User: The target is the SET domain of human histone-lysine N-methyltransferase PRDM7.

Target sequence: PGLRIGPSGIPQAGLGVWNEASDLPLGLHFGPYEGRITEDEEAANSGYSWLITKGRNCYEYVDGKDKSSANWMRYVNCARDDEEQNLVAFQYHRQIFYRTCRVIRPGCELLVWSG

Starting minibinder: GKTRIQRLLEEFGKTDEKAAIAEAYRNATTQDEKEDVLVALFKAILRFARENGVRPSVELIKEVLNAFVDFLIEMGDDPEYVWLPLLSAKKKDQ

Predicted starting complex, target first:
């Protein structure tokens, strides 16, 4: 509620996710990021995957490339710089969540840190 | 036999910056504070890698995650139950 999928403000990024209703407070978590679980390294190239550690030298991907296995979080774009980012991605108990790293006002696109 | 990335992370581990981050983690009292310290650690490692000519890659991300697992165990935490910051491989094409 209050989030809307629509054209991204980032050129050529297609759809993005926008906050439309009210301020999103600092420290709010969204998730889990839904997608296909795979150890296939080609998932790194999908554009919709996150790498998860399962322990030292043990990894898997959550890949949201297939819309039927994904949720709205697949549409959240990566920030181009630190100034525009407002989300950071985390893993917790082998699932992926986004946490707000500042208040997100109505009319602002959700953009996740990409390092 | 250690890789360039593994040696880089060992060198980062000897820095005053890493020591300060470890102290901040020990002093953190909330999960939000721990999350913030881990983000600071992640950013510090990425900056250190860039300064030493190591480009972002899946291999760097994997070694950083290994370092986080080791760090959390050293701090007495269970990596399964701590919010670990992630570097996105996600980038939509046009």
């Amino acid at each position: 509620p209050g989030l809307r999928i629509g054209p991204s403000g980032i050129p050529q990024a297609g759809l993005g996710v926008w906050n439309e209703a009210s301020d999103l407070p600092l420290g709010l978590h969204f998730g889990p990021y839904e997608g296909r679980i795979t150890e296939d390294e080609e998932a790194a190239n999908s554009g919709y995957s996150w790498l998860i550690t399962k322990g030292r030298n043990c990894y898997e991907y959550v890949d949201g490339k297939d819309k039927s296995s994904a949720n709205w979080m697949r549409y959240v774009n990566c920030a181009r710089d630190d100034e525009e980012q407002n989300l950071v991605a985390f893993q917790y108990h082998r699932q992926i969540f986004y946490r707000t790293c500042r208040v997100i006002r109505p009319g602002c696109e959700l953009l996740v840190w990409s390092g | 036999g250690k890789t360039r990335i593994q040696r880089l992370l060992e060198e980062f581990g000897k820095t005053d910056e890493k020591a300060a981050i470890a102290e901040a983690y020990r002093n953190a009292t909330t999960q939000d504070e721990k999350e913030d310290v881990l983000v600071a650690l992640f950013k510090a490692i990425l900056r250190f890698a860039r300064e030493n000519g190591v480009r972002p890659s899946v291999e760097l991300i994997k070694e950083v995650l290994n370092a986080f697992v080791d760090f959390l165990i050293e701090m007495g935490d269970d990596p399964e139950y701590v919010w670990l910051p992630l570097l996105s491989a996600k980038k939509k094409d046009q």

All structures and binding effects here are computed, not measured.

Comment on whether binder replacements L84I/K90P favour or disfavour binding.

Advisor: They are predicted to do neither, so the start remains the incumbent. I84 keeps the backbone hydrogen bond with target Q91 but stops packing against it. P90 gains target S49 and W50 while losing C78 and hydrogen bonds to R74 and V76.

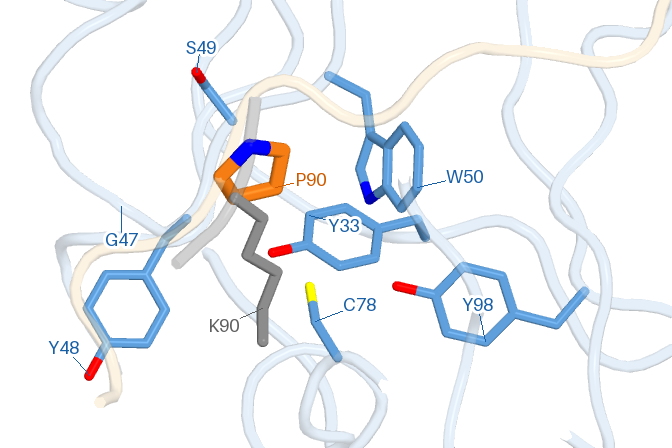
K90P near target G47 to W50, with the old side chain gray, the new orange and target residues blue. Each close-up shows one of several predicted models, with close polar atoms joined by dashes; the discussion ignores those that don't recur across predictions.

User: Is Y81D/L87M likely to hurt the interaction?

Advisor: No, it is predicted to help, and this variant becomes the incumbent. D81 still hydrogen-bonds to target H93, without the ring's packing on Y92 and H93. M87 rests on target G115 as leucine does, now joined by binder L46. These contacts do not clearly explain the gain.

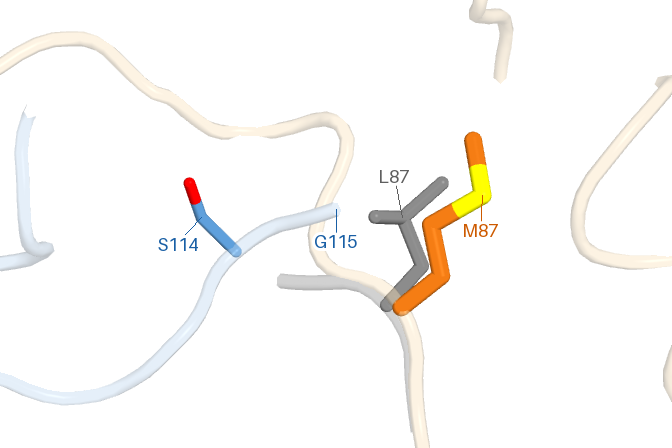
L87M beside target S114 and G115.

User: True or false: L65I/L84Q weakens binding.

Advisor: True, predicted binding is weaker, and the incumbent stays. In helix 4, I65 keeps target L51 and T53 but loses Y59. In the loop, Q84 retains only the backbone bond with target Q91. Reduced packing at either site may be responsible.

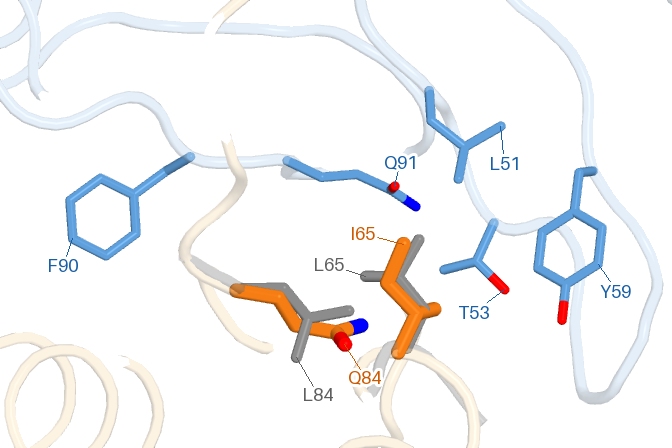
L65I/L84Q with target L51, T53, Y59 and Q91.

User: Does L86Y favour or disfavour binding?

Advisor: It disfavours binding in the model and is dropped. Leucine nestles among target W50, A89, F90, Q91 and I96. Tyrosine adds a hydrogen bond to the target's L51 backbone but loses packing on A89 and F90, suggesting that a large, polar-tipped ring fits this pocket poorly.

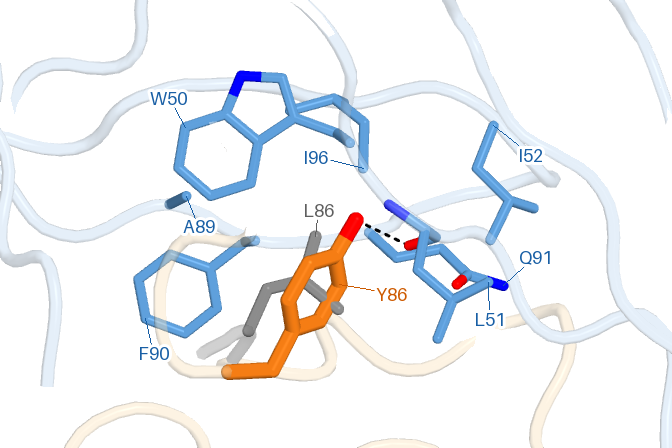
L86Y among target W50, L51, A89, F90 and I96.

User: Could you tell me whether L65H/K90Q is likely to hurt?

Advisor: No, the predicted interaction stays about the same, and the incumbent holds. H65 loses target Y59, while Q90 trades packing on target G47 and C78 for a backbone bond with G47. New hydrogen bonds from binder K91 to target R74 and N77 may compensate.

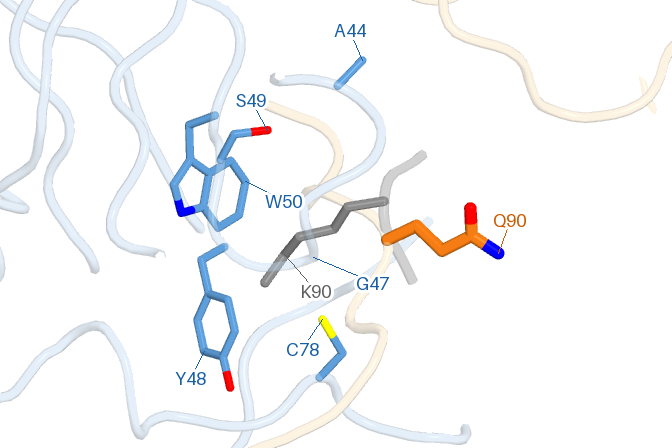
K90Q near target G47 and C78.

User: True or false: D36Q/Q94F makes a weaker binder.

Advisor: False; computed binding barely shifts, and neither replacement is kept. Q36 gives up the salt bridge to target R99, and F94 loses glutamine's hold on target Y48. Binder D32 pairs with target R99 instead, perhaps covering for the missing charge.

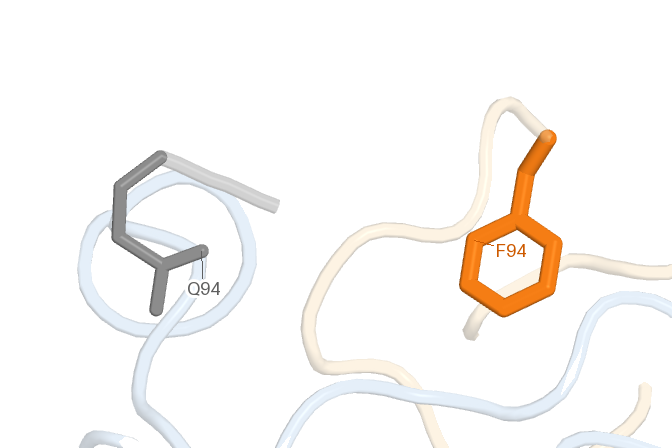
Q94F, with the old binder laid onto the new pose and no target residue near enough to draw.

User: Comment on whether S88P/K90P favours or disfavours binding.

Advisor: It is predicted to favour binding and becomes the incumbent. Where serine touches only target W50, P88 also reaches C78 and S114. P90 gives up lysine's packing on target G47 and C78 and merely grazes the surface. The prolines may stiffen the loop in a suitable shape, though their contributions cannot be separated.

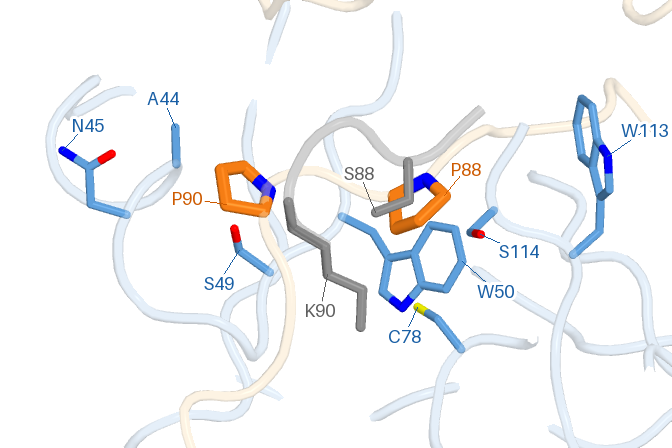
S88P/K90P near target A44, W50, C78 and S114.

User: Is L84I alone likely to hurt the interaction?

Advisor: No, it is expected to help slightly, and it is carried forward. Both residues lie against target Q91 and share a backbone bond with it, so the contacts leave the gain unexplained. Isoleucine's branching may suit an extended backbone.

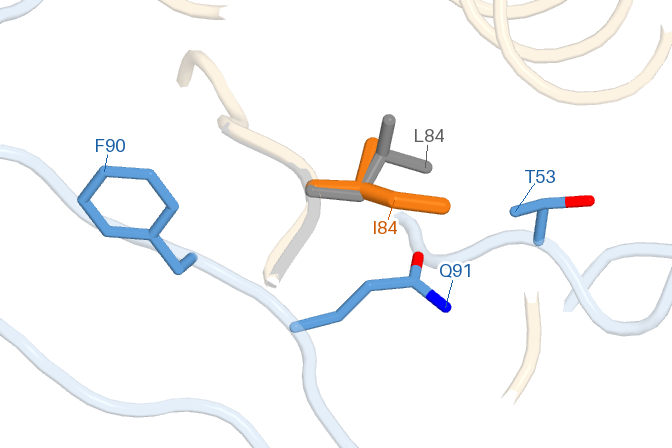
L84I beside target T53, F90 and Q91.

User: True or false: W83M/I84M weakens binding.

Advisor: True, modelled binding weakens, so the incumbent stands. M83 keeps target F90, Y92 and F97 but loses H29, while M84 adds target T53. Losing tryptophan's broad ring from this aromatic patch plausibly outweighs that addition.

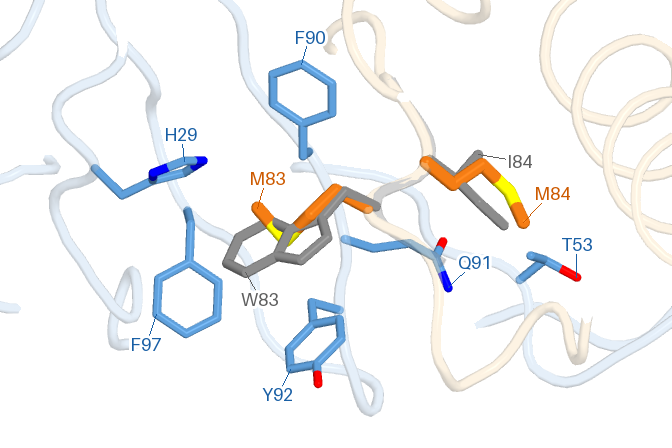
W83M/I84M with target H29, T53, F90, Y92 and F97.

User: Does P88I/K92L favour or disfavour binding?

Advisor: Neither, by prediction, and the incumbent remains. I88 covers target W50, C78 and S114 just as proline does. L92 settles against target E41, E42, A44 and N45, whereas lysine has no lasting partner, yet the pair brings no clear gain.

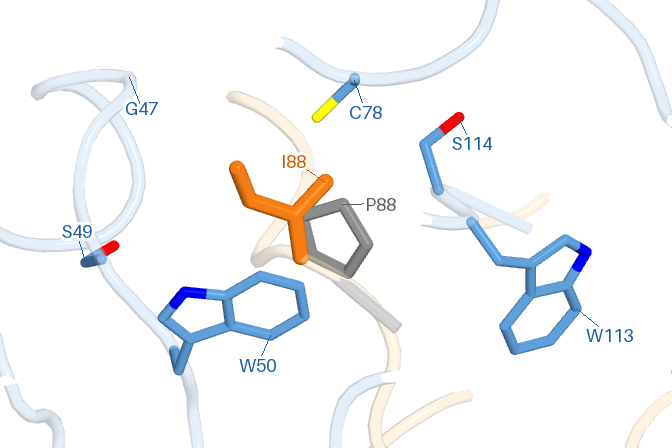
P88I against target W50, C78 and S114.

User: Would D32W/F42K be likely to hurt?

Advisor: Yes, it is predicted to hurt and is set aside. W32 leans on target G27 and R99, where aspartate makes little contact. K42, however, only brushes target W113, which binder K43 and L46 also leave. A charged chain probably covers that tryptophan less well than phenylalanine.

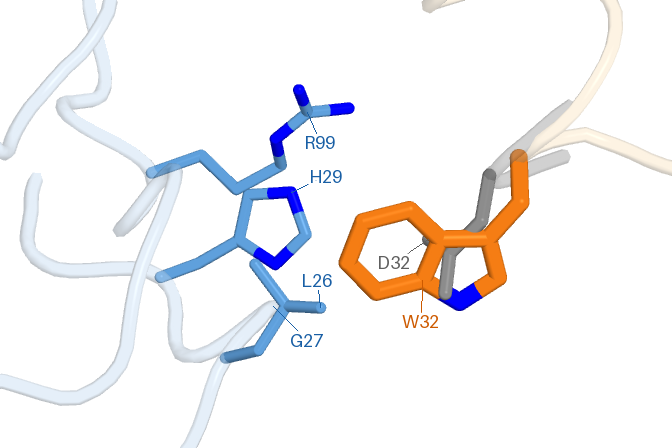
D32W near target G27, H29 and R99.

User: True or false: W83T makes a weaker binder.

Advisor: True, it is computed to be weaker, so W83 stays. Threonine reaches target F90 and Y92 but not H29 or F97. This single replacement supports the idea that the patch needs a large side chain to span it.

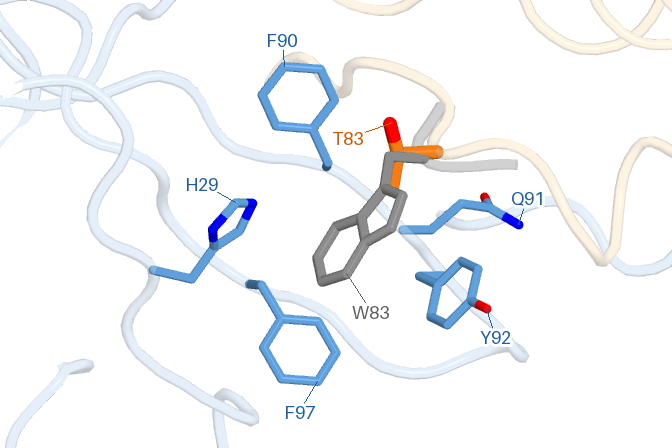
W83T facing target H29, F90, Y92 and F97.

User: Comment on whether D36Q/K62L favours or disfavours binding.

Advisor: It disfavours predicted binding and is not kept. Q36 again loses target R99. L62 still touches target L51 and Y59 but lacks the salt bridge to E41 and the backbone bond to Y59. Since D36Q is tolerated alongside Q94F, K62L is the likelier cause, though it is not tested alone.

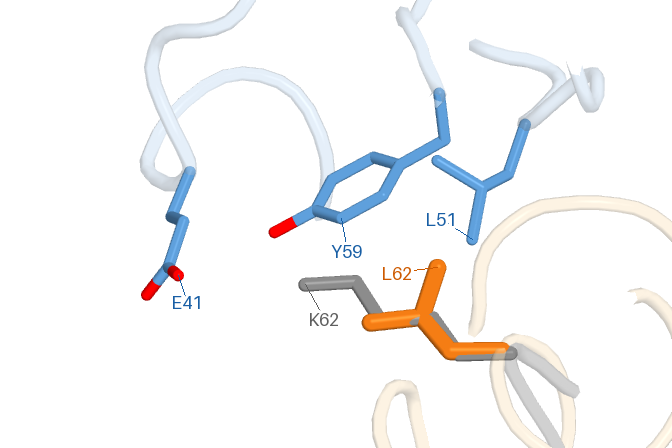
K62L with target E41, L51 and Y59.

User: Is K43L/P88Y likely to hurt the interaction?

Advisor: Yes, the model suggests it hurts, leaving the incumbent in place. L43 hardly reaches target W113, and binder F42 and L46 lose it too. Y88 leaves target C78 and S114 and only skims W50, perhaps being too bulky for proline's niche.

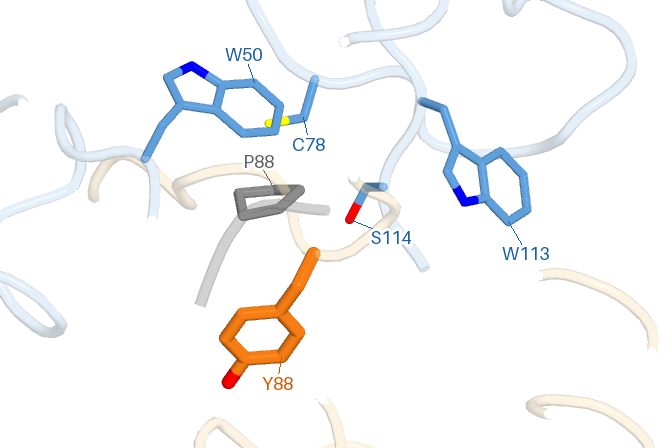
P88Y near target W50, C78, W113 and S114.

User: True or false: E35Q weakens binding.

Advisor: False; predicted binding hardly moves, and E35 stays. Q35 loses the hydrogen bond to target H29 but still lies against F90 and R99. A hydrogen bond to target R99 replaces the salt bridge, so this charge seems dispensable with binder D32 and D36 nearby.

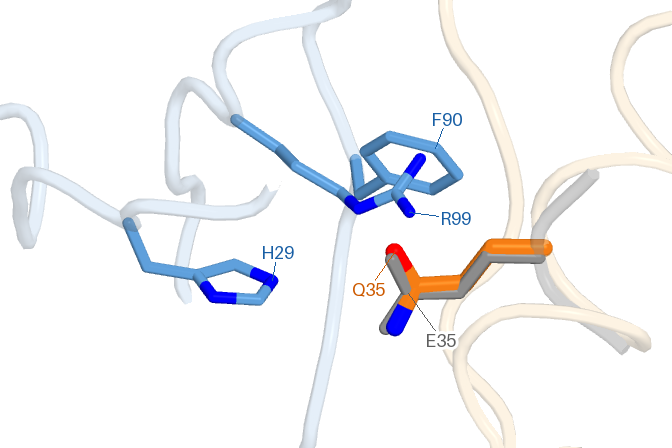
E35Q beside target H29, F90 and R99.

User: Which variant ranks highest, and what does this target want?

Advisor: The best carries Y81D/L84I/L87M/S88P/K90P and is predicted to bind far better than the start, with a confidently modelled interface.

Its sequence: GKTRIQRLLEEFGKTDEKAAIAEAYRNATTQDEKEDVLVALFKAILRFARENGVRPSVELIKEVLNAFVDFLIEMGDDPEDVWIPLMPAPKKDQ

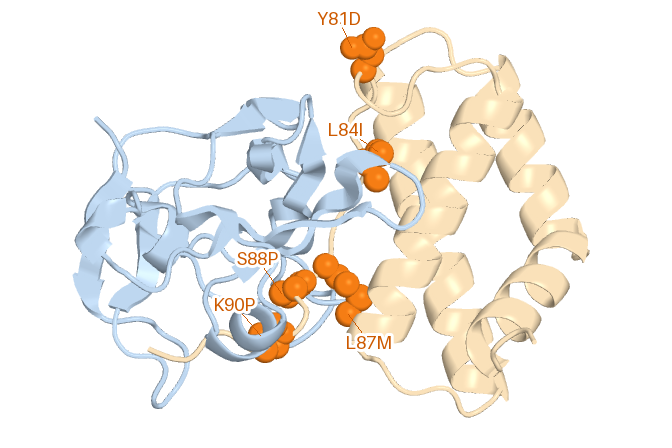
The final complex, target pale blue and binder pale orange, with side chains that differ from the start as orange spheres.

The predictions favour a binder loop whose backbone pairs with target A89, Q91 and H93. Within it, they favour a broad aromatic at 83, isoleucine narrowly over leucine at 84, leucine at 86 and a compact nonpolar residue at 88. D81 with M87, and P88 with P90, are supported as pairs.

On the binder's helices, they favour F42, K43 and L46 covering target W113, a positive K62 facing target E41, L65 against target L51 and Y59, and some acidic partner for target R99.

They argue against threonine at binder position 83 and tyrosine at 86. Less certainly, because these come in pairs, they also count against W83M, P88Y, K62L and replacements that uncover target W113.